Designing a helical minibinder against a RING-type domain-containing protein

The site on this RING-type domain-containing protein from rosids poses a mixed chemical problem. A loop presents greasy side chains beside backbone groups that need hydrogen-bond partners, while a nearby helix mixes hydrophobic and charged residues. A binder must cover the former kind of surface without stranding the polar groups. All structures and outcomes here are predictions, with no binding measurements behind them.

Target sequence: MDGPPGNDCCAICHGHFNIACQANCSHWFCGDCIMLVWHHGSVLQPCKCPLCRRQITLLVPGEASLRERNDPNVAEVLGKIERYNHLFGGNTSSLVQPDPHQKATAKTRTEL

Starting binder, 85 residues: QSLIDSFEERLSKVLNKKQRKRLKRIVKLFRKRLKIIEKSKKGKDARRYEFLFEMFLEEIAKMINEEQEKKMIEIMESLLKIAAQ

Predicted structure:
Amino acid sequence: MDGPPGNDCCAICHGHFNIACQANCSHWFCGDCIMLVWHHGSVLQPCKCPLCRRQITLLVPGEASLRERNDPNVAEVLGKIERYNHLFGGNTSSLVQPDPHQKATAKTRTEL
Amino acid sequence: QSLIDSFEERLSKVLNKKQRKRLKRIVKLFRKRLKIIEKSKKGKDARRYEFLFEMFLEEIAKMINEEQEKKMIEIMESLLKIAAQ
Repeated sequence: MDGPPGNDCCAICHGHFNIACQANCSHWFCGDCIMLVWHHGSVLQPCKCPLCRRQITLLVPGEASLRERNDPNVAEVLGKIERYNHLFGGNTSSLVQPDPHQKATAKTRTEL
Repeated sequence: QSLIDSFEERLSKVLNKKQRKRLKRIVKLFRKRLKIIEKSKKGKDARRYEFLFEMFLEEIAKMINEEQEKKMIEIMESLLKIAAQ
């Protein structure tokens, strides 16, 4: 999985792509940016692409993002994307499978 | 009575009228998503149910203050303890 075109920027923040991911409509966004779009609406429903308005049912992190998953900040964003894909996508859990550390951390935070 | 019905009932007692209306819509969306996951070939994955429930609570948290959130946590802990028996 390649990254976004090199001369593009994120349509949401208008800056350089950070933790880029590609929606099923083929448009690229920063992971945090598209997660904010989703959170602004209802988190119980998939969000729509800000560019083409198609429903987003899959977000695929770029290869650079996956290579950097040991960075806690990157891992956090990838975890949000994984939750999104588990809720609204098909069989995508194999791309960003929760590891034992994420599950253990989630358990310690699950008083809710 | 289902766990979600009990949660909605108890939480409604600490919400205002506008929040109760939003809670009804949130519960309706949650049940709709739950049905979609149950019909999916992958719907039996416990992680999907866990994530859906986390999103349900996050949606409610968007509309409540800190005092109401504390009460929501207390209600949830109480109901989960009962369900674990």

Initially, the binder's second and third helices face the target's loop around Val43 and Leu44 and its helix bearing Arg83, His86 and Leu87. Every change is in the binder, and each variant is built from and compared with the template, the best design so far.

1. Arg47Gly and Glu59Gln alter an arginine that grazes target His86 and Gln97, and a glutamate that hydrogen-bonds to target Ser42 and the Val43 backbone. The modelled interface deteriorates sharply. No reliable pose emerges; a neutral amide may suit the loop less well, or glycine may loosen the helix.

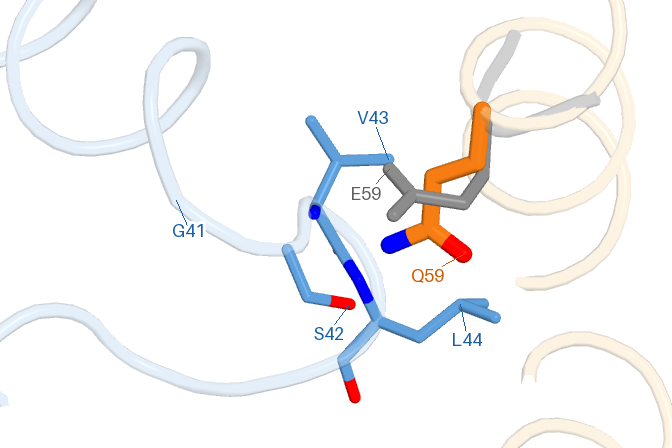
Glu59Gln overlaid on the template pose near target Ser42 and Val43, with the old side chain gray, the new orange and target residues blue. Dashes in these pictures mark polar contacts in a single prediction; the text counts only contacts that most of the models share.

2. Met55Trp replaces a third-helix residue nestled against target Trp38, Val43, Arg83 and Leu87, while Ile73Val affects one with no stable contact. This is a far poorer predicted binder. Its placement is uncertain, perhaps because the rigid indole is too large here.

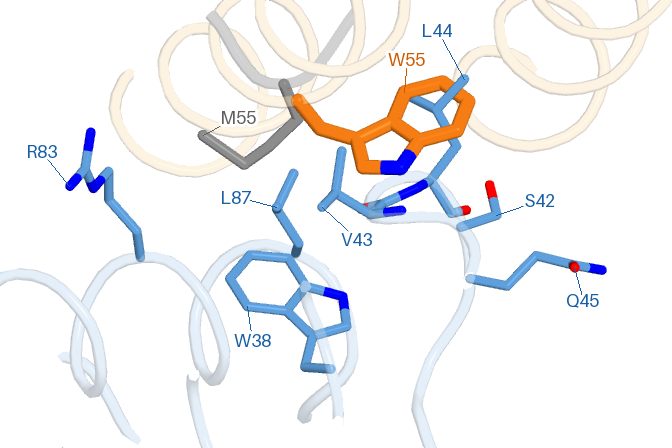
Met55Trp overlaid on the template pose among target Trp38, Val43, Arg83 and Leu87.

3. Met55Tyr accompanies Arg33Glu, in the second helix, where the arginine hydrogen-bonds to the target's Leu44 backbone and rests on Phe88. The pair is expected to reduce affinity greatly. No dependable complex forms, and either the charge reversal or burial of the tyrosine hydroxyl could be responsible.

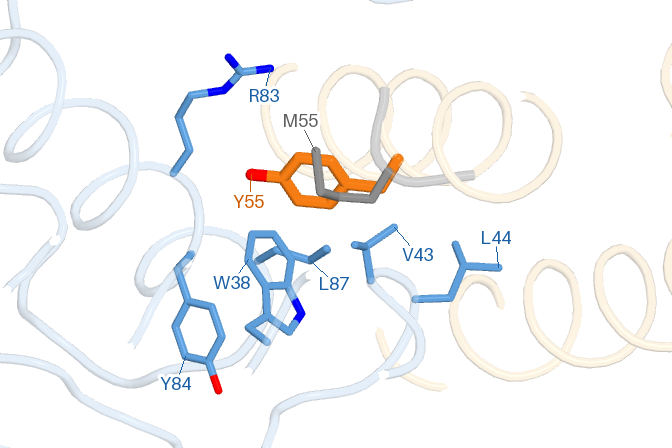
Met55Tyr beside target Trp38, Arg83, Tyr84 and Leu87.

4. Arg33Ile removes the same partner of target Leu44 and Phe88, and Glu50Asp shortens a residue with no lasting contact. The modelled interaction gets much weaker. The binding geometry is unresolved, plausibly because isoleucine lacks arginine's reach and hydrogen-bond donors.

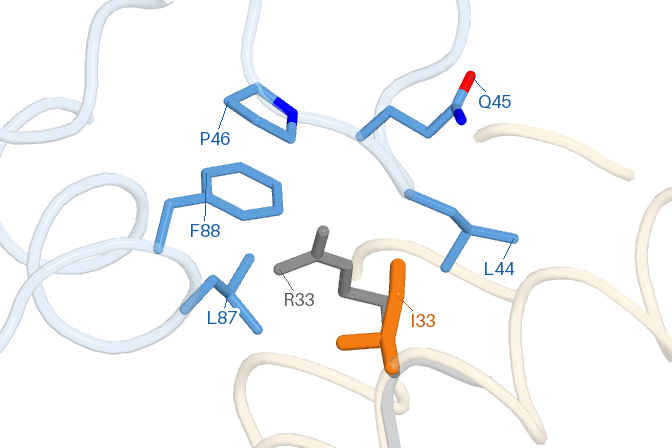
Arg33Ile overlaid on the template pose near target Leu44 and Phe88.

5. Asp45Asn changes a loop residue that brushes target His86, and Met55Phe revisits the patch between target Val43 and Leu87. Predicted affinity is about the same, so the template stays. Phe55 keeps methionine's partners except Val43, while binder Lys42 loses target Asn91 and binder Glu59 loses its bond to Ser42. An aromatic ring apparently can fit, without evident benefit.

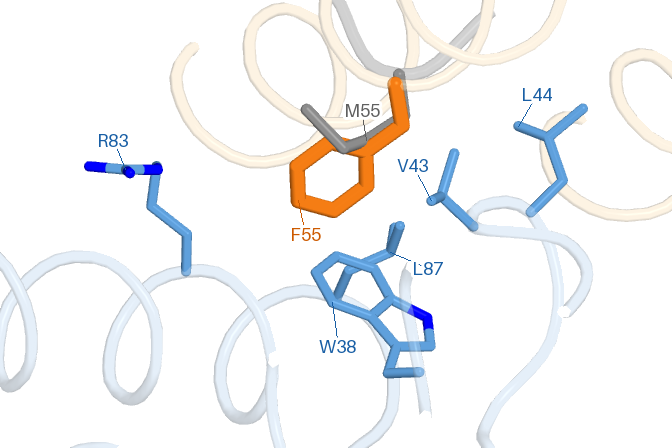
Met55Phe among target Trp38, Val43, Arg83 and Leu87.

6. Arg33His shortens the side chain reaching target Leu44 and Phe88, while Glu77Lys reverses a fourth-helix charge with no regular partner. Together they are expected to hurt considerably. The binder cannot be placed with confidence; histidine may be too short to substitute for arginine.

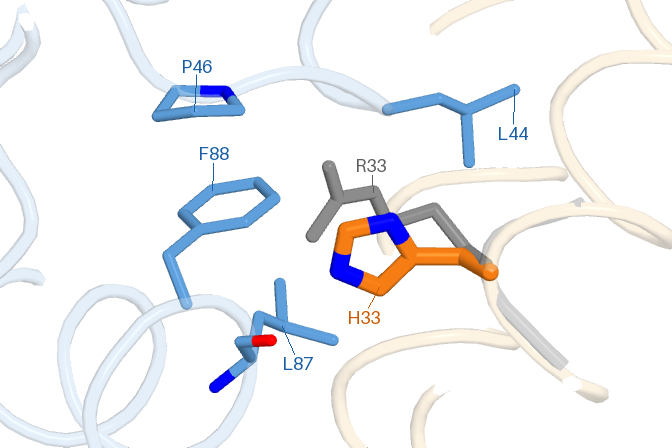
Arg33His overlaid on the template pose near target Leu44 and Phe88.

7. Ile26Val trims a residue that skims target Leu44, and Glu59Leu replaces the hydrogen-bond partner of target Ser42 and Val43. A much poorer predicted binder results, without a trustworthy pose. Leucine cannot accept side-chain hydrogen bonds, which may leave the loop's donors unsatisfied.

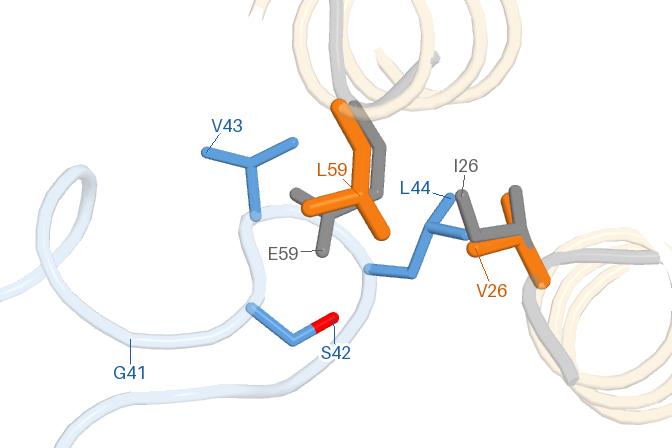
Glu59Leu and Ile26Val overlaid on the template pose beside target Ser42, Val43 and Leu44.

8. Lys42Arg alters a loop contact with target Asn91, and Met55Ala cuts back the side chain touching target Trp38, Val43, Arg83 and Leu87. The modelled interface improves, and both changes enter the template. In a shifted pose, Ala55 touches only Val43, Arg42 grazes target Thr92, and binder Glu58 gains a salt bridge to Arg83. The smaller residue may let the helix settle differently, though neither change is tested alone.

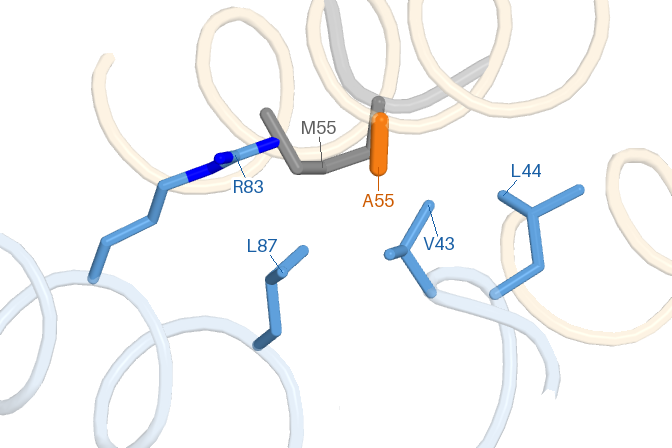
Met55Ala near target Val43, Leu44, Arg83 and Leu87.

9. Leu29Val shortens a second-helix contact with target Leu44 and Gln45, while Glu58Trp replaces the residue touching target Val43 and pairing with Arg83. The combination is expected to reduce affinity. The binder shifts: Val29 retains only Leu44, and Trp58 hydrogen-bonds to target His39. Binder Phe30 and Arg33 gain packing against Leu44, but this apparently cannot offset the losses, which include the bond from binder Glu59 to target Ser42.

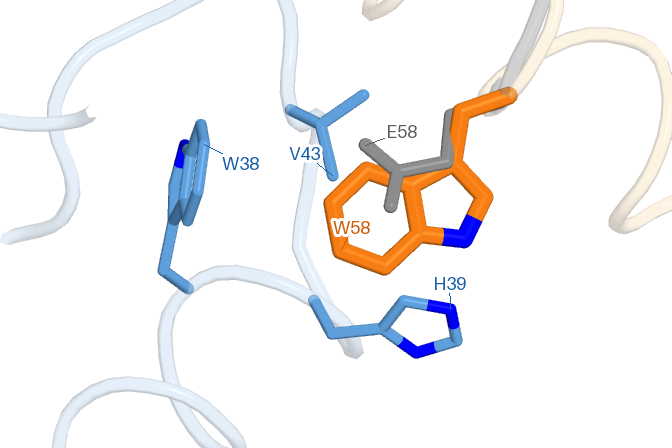
Glu58Trp beside target Trp38, His39 and Val43.

10. Lys44Leu changes a loop residue in marginal contact with target Arg109, and Ala55Thr enlarges the side chain on target Val43. The modelled interaction is essentially unchanged, and neither change is kept. Leu44 of the binder finds no steady partner, while Thr55 touches target Val43, Leu44 and Leu87 and hydrogen-bonds to Arg83. The cost of burying a hydroxyl may cancel these gains.

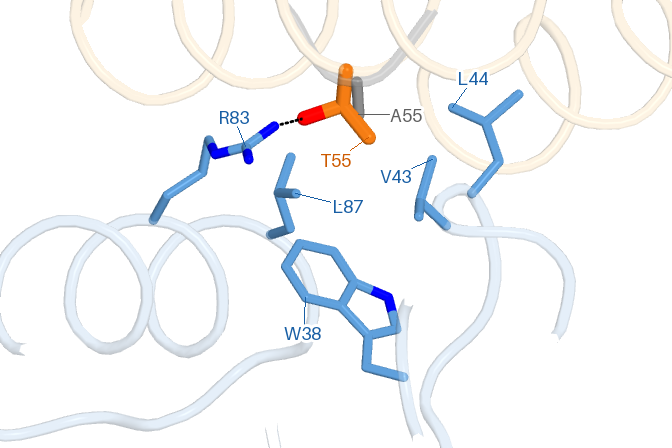
Ala55Thr among target Val43, Leu44, Arg83 and Leu87.

11. Phe51Leu replaces a third-helix ring lying against target Arg83, His86 and Leu87, and Glu58Leu removes the carboxylate paired with Arg83. This is a better predicted binder and becomes the template. Leu51 keeps the ring's partners, Leu58 rests on target Val43, and binder Phe30 and Arg33 gain contact with target Leu44, although binder Glu59 loses its Ser42 bond. A better hydrophobic fit may outweigh the polar losses.

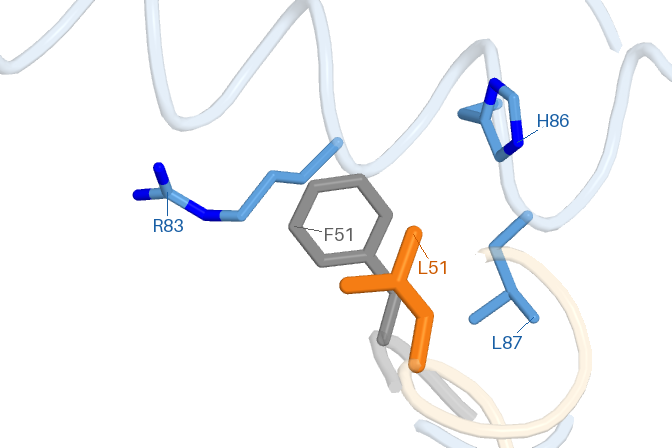
Phe51Leu against target Arg83, His86 and Leu87.

12. Arg33Met changes the residue now lying on target Leu44 and Phe88, and Glu59Phe replaces the one still bonded to the target's Val43 backbone. The modelled interface deteriorates severely, leaving no credible pose. Hydrophobic bulk seems an inadequate substitute at one or both positions.

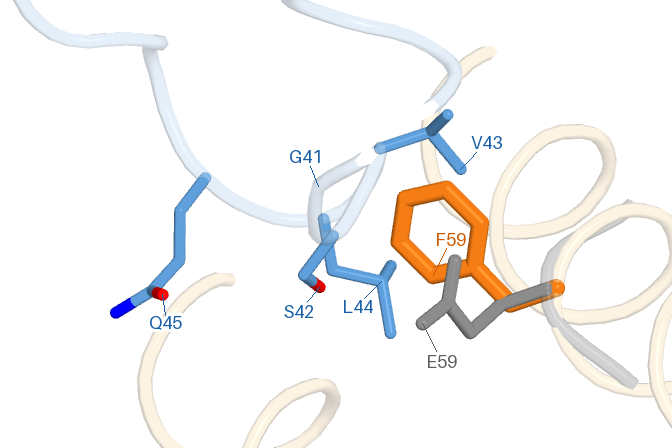
Glu59Phe overlaid on the template pose near target Ser42, Val43 and Leu44.

13. Arg33Phe replaces that same contact with target Leu44 and Phe88, while Leu51Val shortens the residue spanning target Arg83, His86 and Leu87. These changes are expected to hurt badly. The pose moves, Phe33 touches Leu87 and Phe88, and Val51 loses His86, as do hydrogen bonds from binder Asp45 and Arg48. Reduced coverage of target Leu44 and His86 is a likely cause.

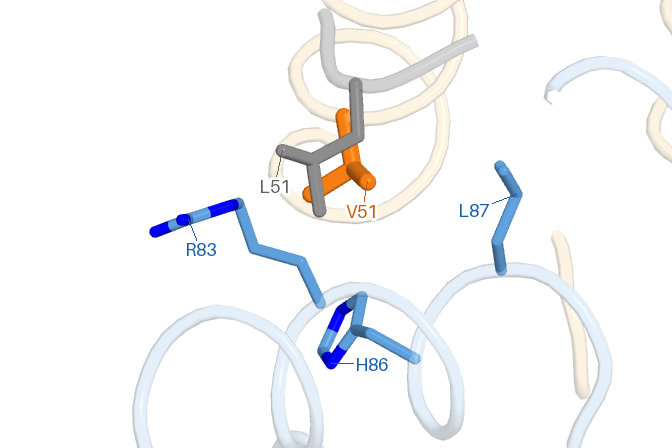
Leu51Val beside target Arg83, His86 and Leu87.

14. Leu58Arg puts a charge where leucine meets target Val43, and Lys62Val removes an amine bonded to the backbone of target His39 and Gly41. The modelled interaction gets weaker. Arg58 keeps Val43 and bonds to His39, and binder Glu59 regains its Ser42 bond, but Val62 has no stable partner. Lysine's backbone contacts may be worth more than these replacements.

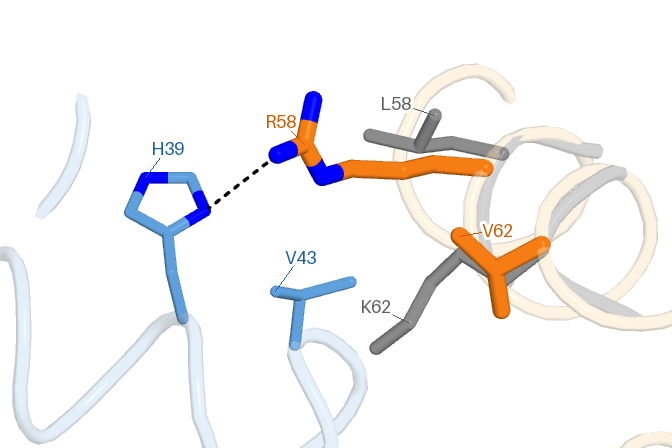
Lys62Val and Leu58Arg near target His39 and Val43.

15. Arg47Asn replaces a residue that now forms a salt bridge with target Glu82 and leans on His86; Glu59His replaces the partner of the target's Val43 backbone. The variant is a far poorer predicted binder. Asn47 still touches His86, and His59 touches target Val43 and Leu44, but the salt bridge and backbone bond disappear, suggesting that packing alone is insufficient.

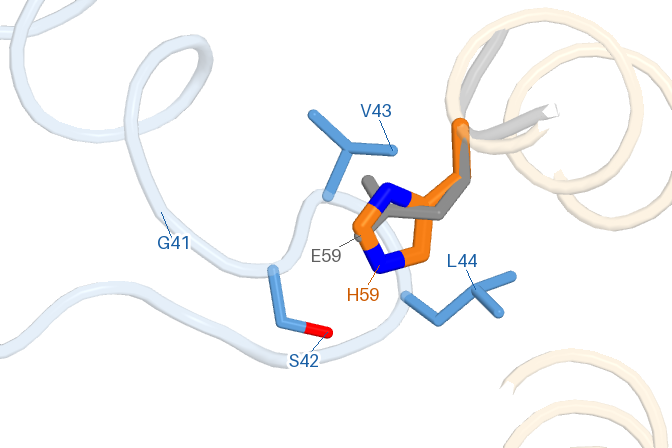
Glu59His beside target Ser42, Val43 and Leu44.

16. Leu58Lys and Glu59Val change neighbours that both touch target Val43, the glutamate also contacting Ser42 and Leu44. They are expected to reduce affinity steeply. The binder repositions, Lys58 has no consistent contact, Val59 reaches only Leu44, and binder Lys62 loses its bond to target Gly41. The hold on the loop appears to unravel.

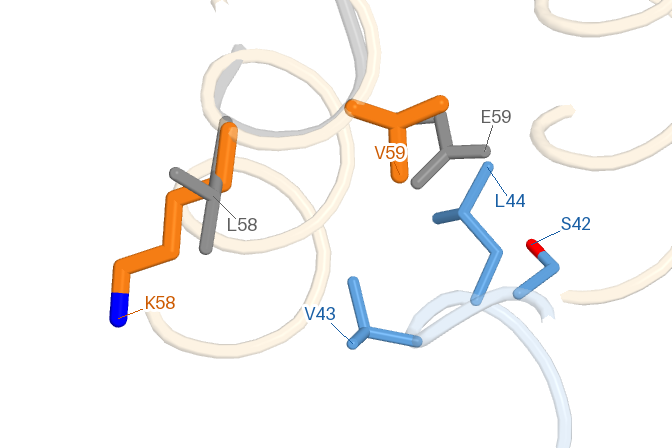
Glu59Val and Leu58Lys near target Ser42, Val43 and Leu44.

17. Gln1Met, at the amino terminus, and Lys35Arg, in the second helix, alter residues with no persistent target contact. The modelled interface improves, and both changes are kept. The pose shifts, but neither new residue engages the target steadily, so their contacts do not explain the gain.

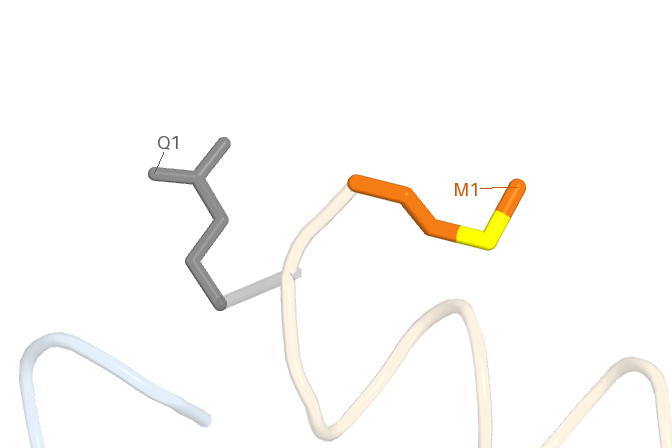
Gln1Met, with no target residue close enough to be drawn.

The best design is variant 17, a far better predicted binder than the start, with a confidently modelled interface. It carries Gln1Met, Lys35Arg, Lys42Arg, Phe51Leu, Met55Ala and Glu58Leu.

Final sequence: MSLIDSFEERLSKVLNKKQRKRLKRIVKLFRKRLRIIEKSKRGKDARRYELLFEAFLLEIAKMINEEQEKKMIEIMESLLKIAAQ

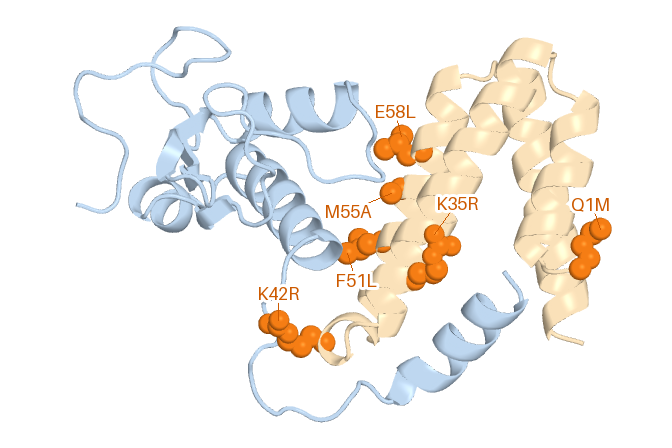
The final complex, with the target pale blue, the binder pale orange and side chains that differ from the start as orange spheres.

The predictions favor a binder that satisfies the target loop's polar groups while covering its hydrophobic ones. Binder Glu59 hydrogen-bonds to target Ser42 and the Val43 backbone, and binder Lys62 to the His39 and Gly41 backbones. Binder Leu29, Phe30 and Arg33 surround target Leu44. Every variant replacing Glu59 or Arg33 fares far worse, although each carries a second change.

Along the binder's third helix, the predictions favor modest nonpolar side chains: leucine at 51 against target Arg83, His86 and Leu87, and alanine at 55 (threonine appears tolerated) with leucine at 58 against target Val43. Binder Asp45, Arg47 and Arg48 supply polar contacts to target His86 and Glu82. The final model also reaches the target's carboxy-terminal stretch through residues including binder Leu3, Ile4 and Glu38, whose importance is untested.

Since all changes come in pairs, the cautions are inferences: avoid tryptophan or tyrosine at 55, tryptophan or positive charge at 58, and shortening to valine at 29, 51 or 62. Above all, the predictions favor keeping arginine at 33 and glutamate at 59.